# Reshaping a minibinder against a mycobacterial transpeptidase

Our starting design was a 64-residue minibinder with three helices. It rested its second and third helices, with their neighboring loops, against the catalytic domain of probable L,D-transpeptidase 3 from Mycobacterium tuberculosis.

Target sequence: VVGVASISQHTFTVSIDGVEEGPPPPLPAPHHRVHFGEDGVMPASMGRPEYPTPVGSYTVLSKERSVIMDSSSVGIPVDDPDGYRLSVDYAVRITSRGLYVHSAPWALPALGLENVSHGCISLSREDAEWYYNAVDIGDPVIVQ

Starting binder: QPPTFPPEMLAEARREFRRLRAAGVPTRSSEASEALAPIALKHGERRVDESFLNALFRRLEANP

In silico complex, binder last:
Amino acid sequence: VVGVASISQHTFTVSIDGVEEGPPPPLPAPHHRVHFGEDGVMPASMGRPEYPTPVGSYTVLSKERSVIMDSSSVGIPVDDPDGYRLSVDYAVRITSRGLYVHSAPWALPALGLENVSHGCISLSREDAEWYYNAVDIGDPVIVQ
Amino acid sequence: QPPTFPPEMLAEARREFRRLRAAGVPTRSSEASEALAPIALKHGERRVDESFLNALFRRLEANP
């Protein structure tokens, strides 16, 4: 299972054996669309310009049904105005420091439209659950 | 300095926070975030993200 995050397109695209797979795709629009992934294209939100999601090739390191995301793992103190410590669901870890593909229901208005995260790849709950259940440790994740 | 929250939004969020706590929902959980984020969006907050929710939870925890 190969996941590709497109920073400029605000998408997370999944393919299995070279064939795009997934829930029916929600298309990018002035507003996000919940839970369409037919061609393996999911609306996503990556890091904002101040906290860009680093371009590169990664592998799935672990999967957590629920995990505490702590901003100190990416160099932001929890007490900082941009700091955070809170639980997220359906988390797929792609870096040792704690960069994830995860469910981000608060980001629904931004999915497919703009990059607003602190570096993680944010998906709707349904899309994150689908990817979480489809992916295995060692599978590629490409950020472009 | 703590971020400024619109008083009407904060009042609604505090009511929901109390309801969640009475129902046994942990603060800063994914369920709590899913309950509070729509309230902020309804009151015109444009960017509801992890740090916004963190600051909101901190305010609500200090004055439940």
């Amino acid at each position: 299972v190969v996941g590709v995050a497109s920073i400029s397109q605000h998408t997370f695209t999944v393919s299995i054996d070279g064939v795009e797979e997934g829930p029916p795709p929600p298309l990018p629009a002035p507003h996000h669309r919940v839970h369409f992934g037919e061609d393996g294209v999911m609306p996503a939100s990556m890091g904002r310009p101040e906290y860009p999601t680093p371009v590169g090739s990664y592998t799935v390191l672990s999967k957590e049904r629920s995990v505490i995301m702590d901003s100190s793992s990416v160099g932001i103190p929890v007490d900082d105005p941009d700091g955070y410590r809170l639980s997220v669901d359906y988390a797929v870890r792609i870096t040792s420091r704690g960069l994830y593909v995860h469910s981000a229901p608060w980001a629904l208005p931004a999915l497919g439209l703009e990059n607003v995260s602190h570096g993680c790849i944010s998906l709707s709950r349904e899309d994150a659950e689908w990817y979480y259940n489809a992916v295995d440790i060692g599978d590629p994740v490409i950020v472009q | 300095q703590p971020p400024t929250f619109p008083p009407e939004m904060l009042a609604e969020a505090r009511r929901e926070f109390r309801r969640l706590r009475a129902a046994g929902v942990p603060t800063r959980s994914s369920e709590a975030s899913e309950a509070l984020a729509p309230i902020a969006l309804k009151h015109g907050e444009r960017r509801v993200d992890e740090s916004f929710l963190n600051a909101l939870f901190r305010r609500l925890e200090a004055n439940p």

The binder's Ser33, Ala37, Glu50 and Leu53 gathered around target Trp106, while its Arg28 and Asn54 held the target backbone between Gly83 and Ser87. Every structure here was modeled, so take each binding effect as a prediction, not a measurement. A script chose the binder substitutions, always applying them to the best design so far, the current lead.

## Round 1

We began with p.Ala23Glu, p.Ser33Ala, p.Arg47Asn and p.Val48Pro. Ala23 had no lasting target contact, Ser33 and, faintly, Val48 touched target Trp106, and Arg47 lay against the similarly charged target Arg48.

A note on this set: predicted binding went down, and the starting design stayed. Asn47 now met target Val116, but the binder lost hydrogen bonds to target Arg85 and His118, which may have outweighed those gained elsewhere.

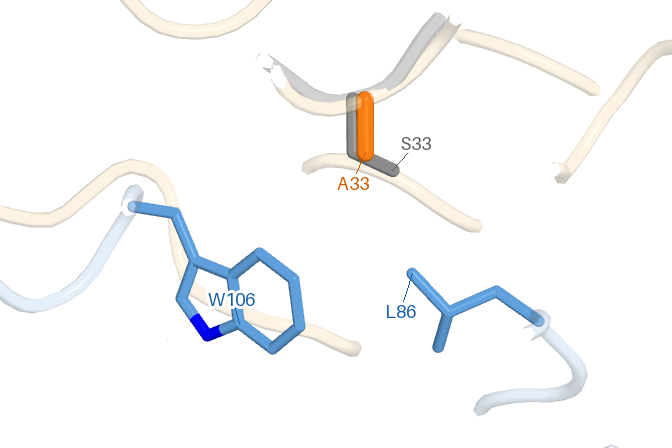
Here is p.Ser33Ala beside target Leu86 and Trp106, with the old side chain gray, the new one orange and target residues blue. These views use one predicted model apiece and draw its polar contacts as dashes; only those that persist from model to model count as bonds in the text.

## Round 2

Next came p.Leu41Arg, in the second helix, where leucine had rested on target Pro109.

The predicted binding outcome, against the current lead, was a gain, and we carried it forward. Arg41 kept the proline contact and hydrogen-bonded to the backbone of target Trp106. Its long stem probably stood in for leucine while its tip supplied a donor.

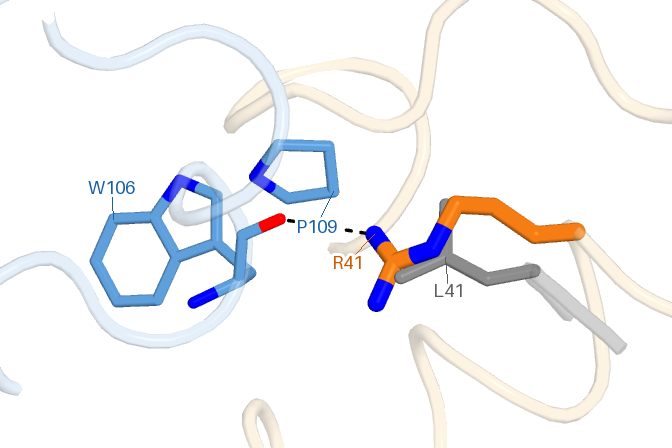
This is p.Leu41Arg with target Trp106 and Pro109.

## Round 3

We then paired two loop substitutions, p.Arg28Ser and p.Arg47Asn. Arg28 had covered target Leu86 and bonded to the backbone on either side; Arg47 sat near target Arg48.

Given this pair, the binder was expected to bind far worse, so we dropped it. Ser28 kept its contacts with target Leu86 and Ser87 but lost the Arg85 bond, and Asn47 found no steady partner. Serine may have been too small, though neither change was isolated.

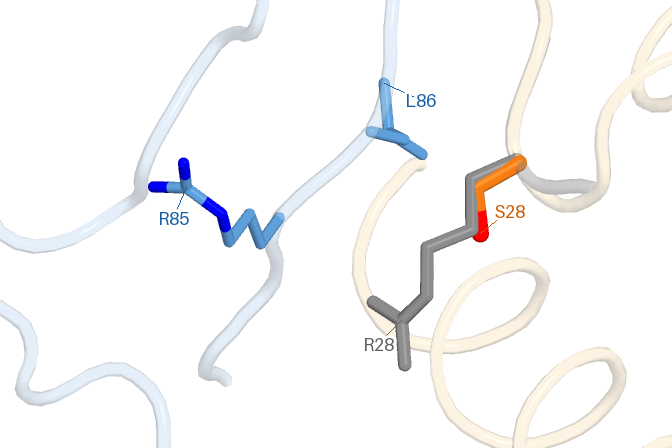
Target Arg85 and Leu86 accompany p.Arg28Ser.

## Round 4

This round combined p.Arg28Tyr, p.Ser30Ile, p.Ser33Lys and p.Asp49Glu. Arg28 and Ser30 had lined the target strand around Ser87, Ser33 touched target Trp106, and Asp49 formed a salt bridge with target Arg48.

Our note here: predicted binding fell sharply, and the lead stood. The binder could not be placed reliably, so we had no trustworthy contacts to explain the loss.

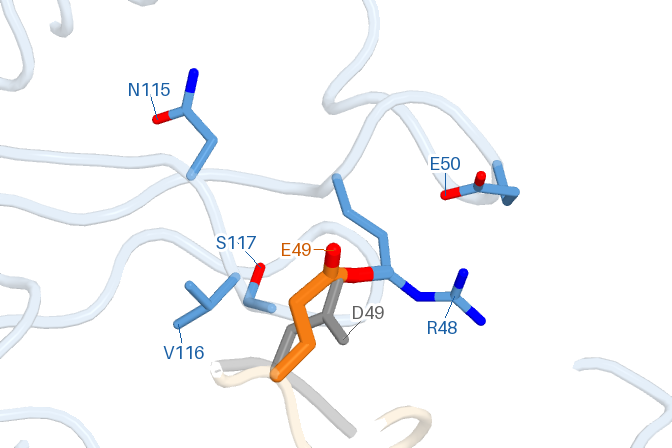
With the old binder laid onto the new pose, p.Asp49Glu appears with target Arg48, Glu50 and Val116.

## Round 5

We turned to p.Ser33Asn alone, changing the second-helix serine that leaned on target Trp106.

Compared with the current lead, the computed binding outcome was a large loss, and serine stayed. Asn33 added a bond to the backbone of target Ser87, but binder Glu50 lost its bond to target His118 and its contact with target Trp106. The larger side chain plausibly disturbed a snug fit.

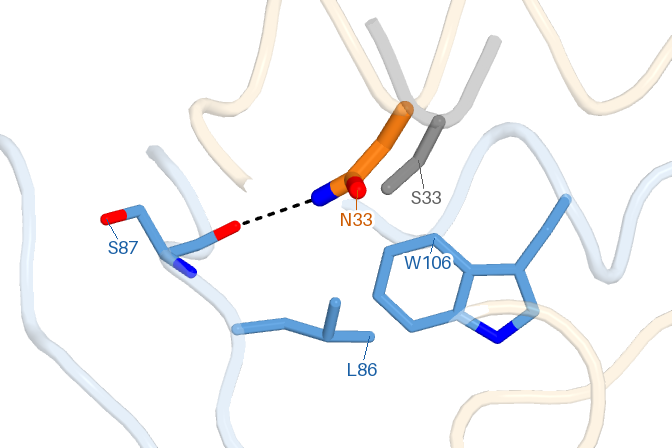
We see p.Ser33Asn with target Leu86, Ser87 and Trp106.

## Round 6

Then came p.Arg15Ala, p.Ala23Arg, p.Arg41Leu and p.Glu45Arg. Of the old residues, only Arg41 had consistently engaged the target, at Trp106 and Pro109.

Given these, the binder was predicted to bind about as before, and the lead was unchanged. Leu41 gave up the backbone bond, while binder Arg46 gained a salt bridge to target Glu114, perhaps in compensation.

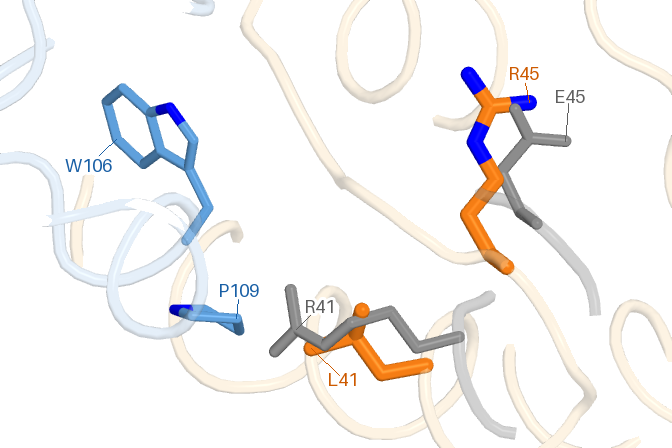
Target Trp106 and Pro109 are drawn with p.Arg41Leu and p.Glu45Arg.

## Round 7

In the second helix we tried p.Glu34Leu and p.Ala37Ile. Glu34 had lain against target Pro105, and Ala37 against target Trp106.

A note on the pair: modeled binding went down, so neither was kept. Leu34 still met the proline and Ile37 touched both target residues, but binder Ser33 lost the tryptophan. Added hydrophobic bulk may have displaced existing packing.

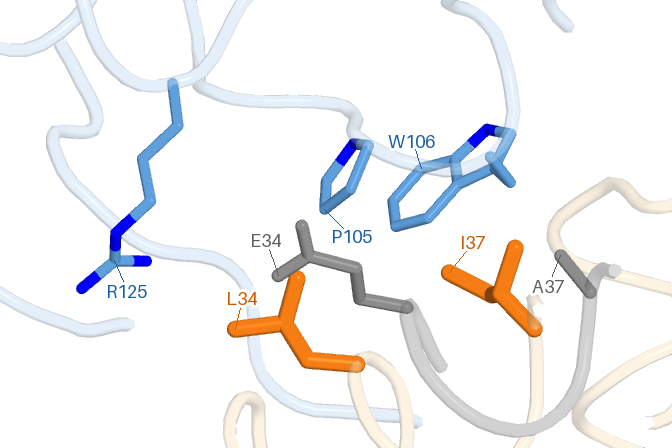
Here p.Glu34Leu and p.Ala37Ile appear with target Pro105, Trp106 and Arg125.

## Round 8

Next were p.Arg15Ala, p.Phe17Tyr, p.Arg28Tyr and p.Arg41Phe. The two first-helix positions lacked steady target partners, whereas Arg28 and Arg41 both bonded to target backbone.

The predicted binding outcome was a wash, and the current lead remained. Both side-chain bonds disappeared, but Tyr28 lay on target Leu86, and Phe41 on target Trp106 and Pro109. Aromatic packing may have made up the difference.

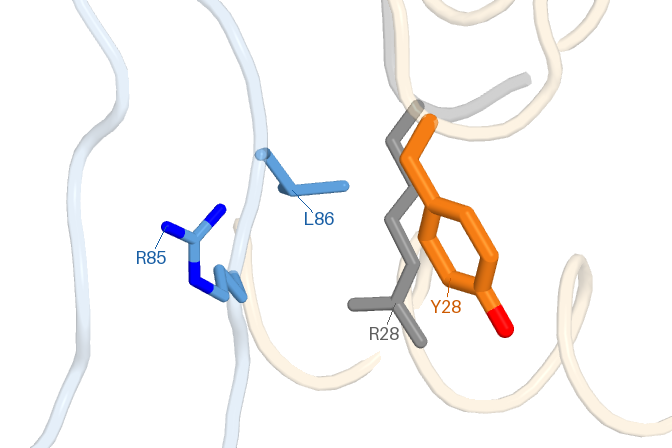
This view shows p.Arg28Tyr with target Arg85 and Leu86.

## Round 9

With p.Asn54Gln, we lengthened a third-helix side chain by one carbon. Asn54 had hydrogen-bonded to the backbone of target Val78, Gly83 and Arg85.

Given glutamine, the binder was expected to bind much worse, so asparagine stayed. Gln54 still touched target Gly83 and Tyr84 but made none of those bonds. Hydrogen bonds depend on distance and angle, and the same amide on a longer arm probably missed its partners.

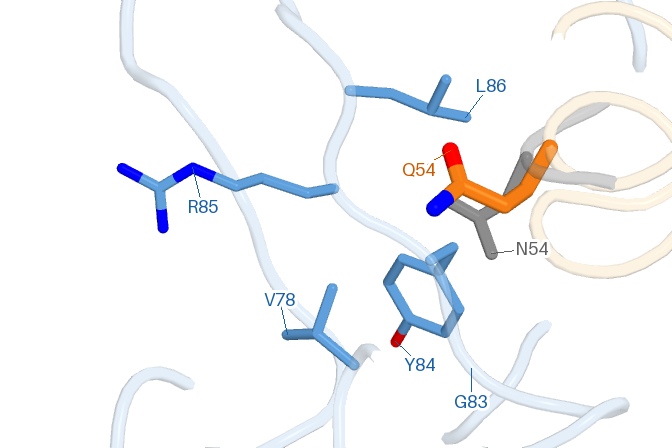
Target Val78 and Gly83 through Leu86 are shown with p.Asn54Gln.

## Round 10

We next combined p.Pro38Arg and p.Arg47Asn. Pro38, in the second helix, had no regular target partner; Arg47 still sat near target Arg48.

Our note on this pair: predicted binding went up, and both joined the lead. Neither new residue held a steady target contact, although binder Ser51 gained a bond to the backbone of target Gly83. Relieving charge repulsion or removing a helix-straining proline could have helped. The result also pointed to Ser28 as the likelier problem in round 3.

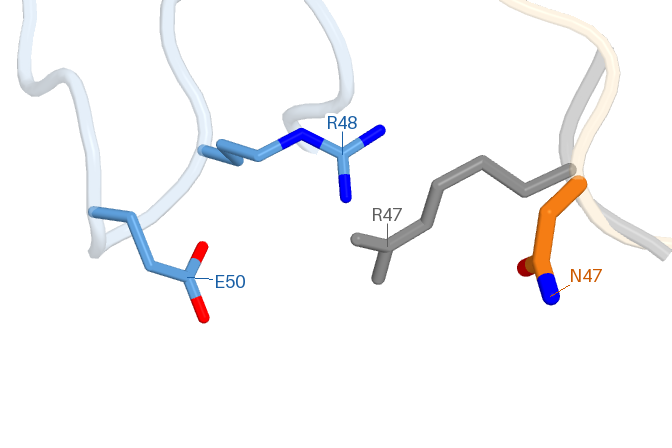
Here is p.Arg47Asn with the target's Arg48 and Glu50.

## Round 11

This round brought p.Ser33Met, p.Arg41Glu, p.Asn47Asp and p.Asn54Ser. Ser33 and Arg41 had engaged target Trp106, Asn47 was unpartnered, and Asn54 held the target backbone.

Against the current lead, the modeled binding outcome was a large loss, and we kept nothing. Met33 reached target Leu86, and Asp47 grazed target Arg48. Glu41 lost its backbone bond, as expected for a carboxylate with no hydrogen to donate, and Ser54 retained only the bond to target Arg85. Those losses probably contributed.

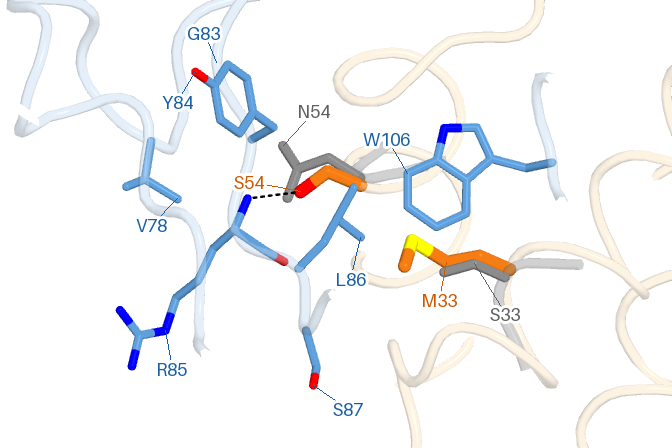
We see p.Asn54Ser and p.Ser33Met with target Val78, Gly83 through Ser87, and Trp106.

## Round 12

Then we tried p.Arg38Tyr and p.Glu50Val. Arg38 had no lasting target contact; binder Glu50, in the third helix, touched target Tyr84 and Leu86 and bonded to target His118.

Given these, the binder was predicted to bind much the same, and the lead stood. Val50 nestled among those three residues and target Trp106, so nonpolar packing may have replaced the hydrogen bond.

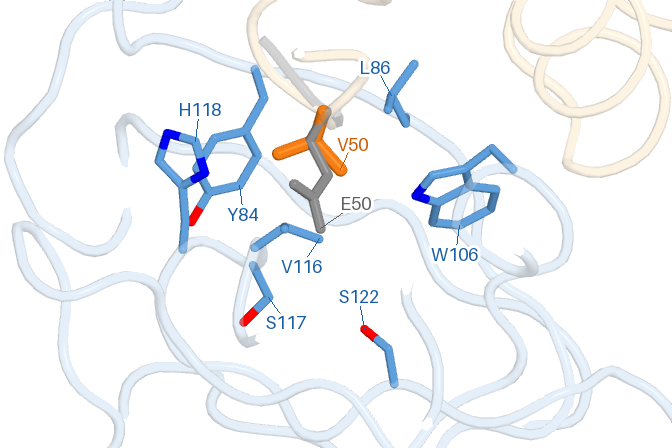
Target Tyr84, Leu86, Trp106 and His118 appear with p.Glu50Val.

## Round 13

Next came p.Thr27Asp, p.Arg28Tyr, p.Arg41Phe and p.Val48Ile. Loop residues Thr27 and Val48 lacked steady target partners, while both arginines bonded to target backbone.

A note on the set: computed binding went down, and we set it aside. The aromatics again forfeited the side-chain bonds, Asp27 found no partner, and Ile48 only brushed target Trp106. Unlike in round 8, Phe41 met only target Pro109, so compensation may have been weaker.

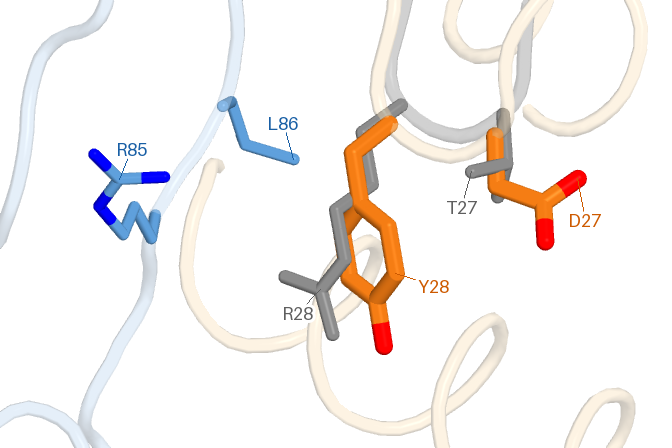
This shows p.Arg28Tyr and p.Thr27Asp with target Arg85 and Leu86.

## Round 14

We moved to p.Pro3Tyr, p.Val25Ile, p.Ser33Ala and p.Val48Pro. Ser33 had rested on target Trp106; the other three sat in loops without persistent target contacts.

The predicted binding outcome, relative to the current lead, was a slight gain, and all four were carried forward. Tyr3 bonded to the backbone of target Pro81, Ala33 kept the tryptophan contact, Pro48 grazed it, and Ile25 remained unengaged. Binder Arg46 also paired with target Glu114. The new polar contacts may have helped, but no substitution earned individual credit; Ala33 and Pro48 had also featured in round 1's loss.

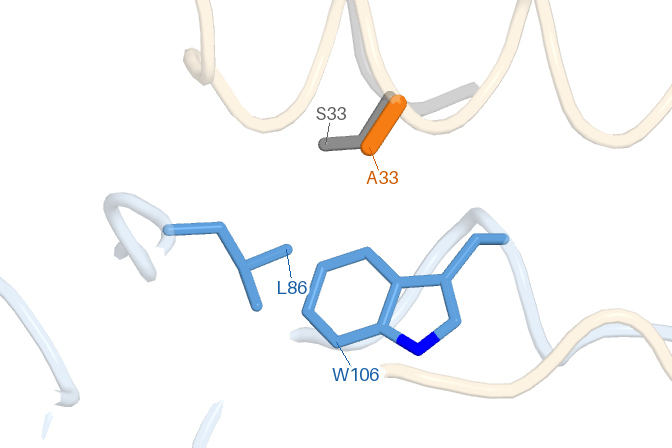
Target Leu86 and Trp106 accompany p.Ser33Ala.

## Round 15

Here we combined p.Gln1Trp, p.Ser30Arg, p.Asn47Lys and p.Ser51His. Gln1 had brushed target Pro81, Ser30 met target Ser87 and Pro105, and Asn47 by now engaged target Glu114 and Val116. Ser51 bonded to target His118 and the backbone of target Asp82 and Gly83.

Given this set, the binder was expected to bind far worse, and the lead stayed. No dependable pose emerged, so crowding at the two serine sites remained only a guess.

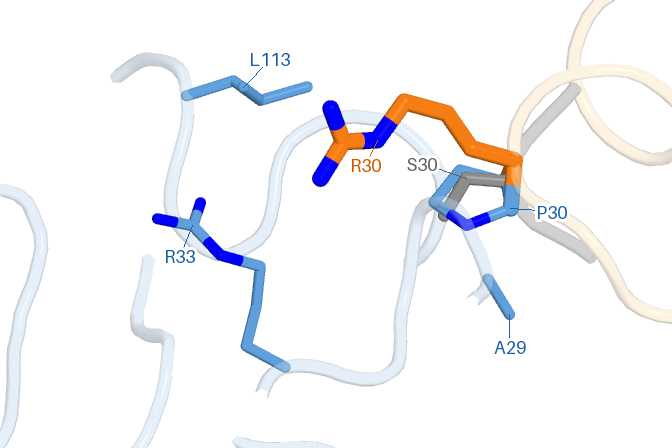
With the old binder laid onto the new pose, p.Ser30Arg appears with target Ala29, Pro30, Arg33 and Leu113.

## Round 16

We then tried p.Ala33Tyr, p.Ala37Leu, p.Ser51His and p.Arg58Tyr. Both alanines had touched target Trp106, Ser51 held its hydrogen bonds, and Arg58 leaned on target Asp79.

Our note on these: predicted binding dropped steeply, and none was kept. The binder's placement was again uncertain. Enlarging three small interface residues may have prevented a close approach, but no reliable contacts confirmed that.

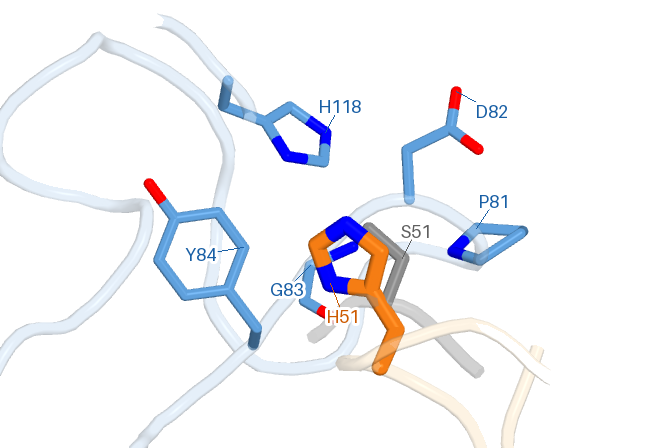
Here is p.Ser51His with target Pro81 through Tyr84, and His118.

## What this target wanted

The best design came from round 14 and was predicted to bind far better than the start, with a confidently modeled interface. It carried p.Pro3Tyr, p.Val25Ile, p.Ser33Ala, p.Pro38Arg, p.Leu41Arg, p.Arg47Asn and p.Val48Pro.

Final binder: QPYTFPPEMLAEARREFRRLRAAGIPTRSSEAAEALARIARKHGERNPDESFLNALFRRLEANP

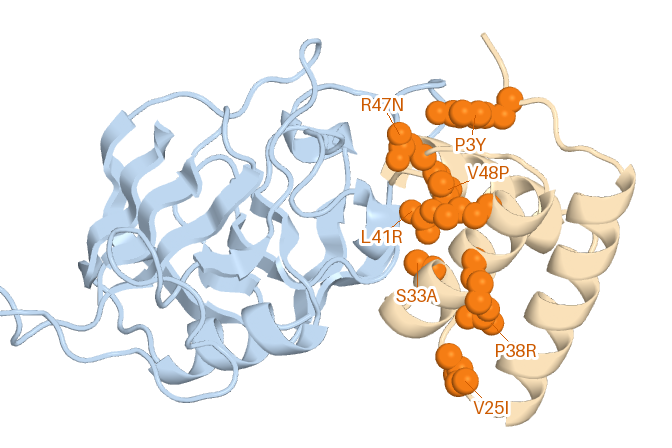
The whole final complex shows the target in pale blue, the binder in pale orange and the changed side chains as orange spheres.

The predictions favored close packing around target Trp106, with small residues at binder positions 33 and 37, supported by Leu53. They also favored hydrogen bonds to target backbone, most clearly from binder Asn54 and Arg41, alongside Arg28, Ser30 and Ser51. Binder Asp49 and Arg46 met opposite charges, and a neutral residue at 47 avoided repelling target Arg48.

There appeared to be room for valine at binder position 50, while aromatics at 28 and 41 depended on their company. The predictions argued against lengthening Asn54 or enlarging position 33 and, less certainly because those changes came in groups, against shrinking 28, making 41 acidic, or adding bulk at 30, 37 and 51.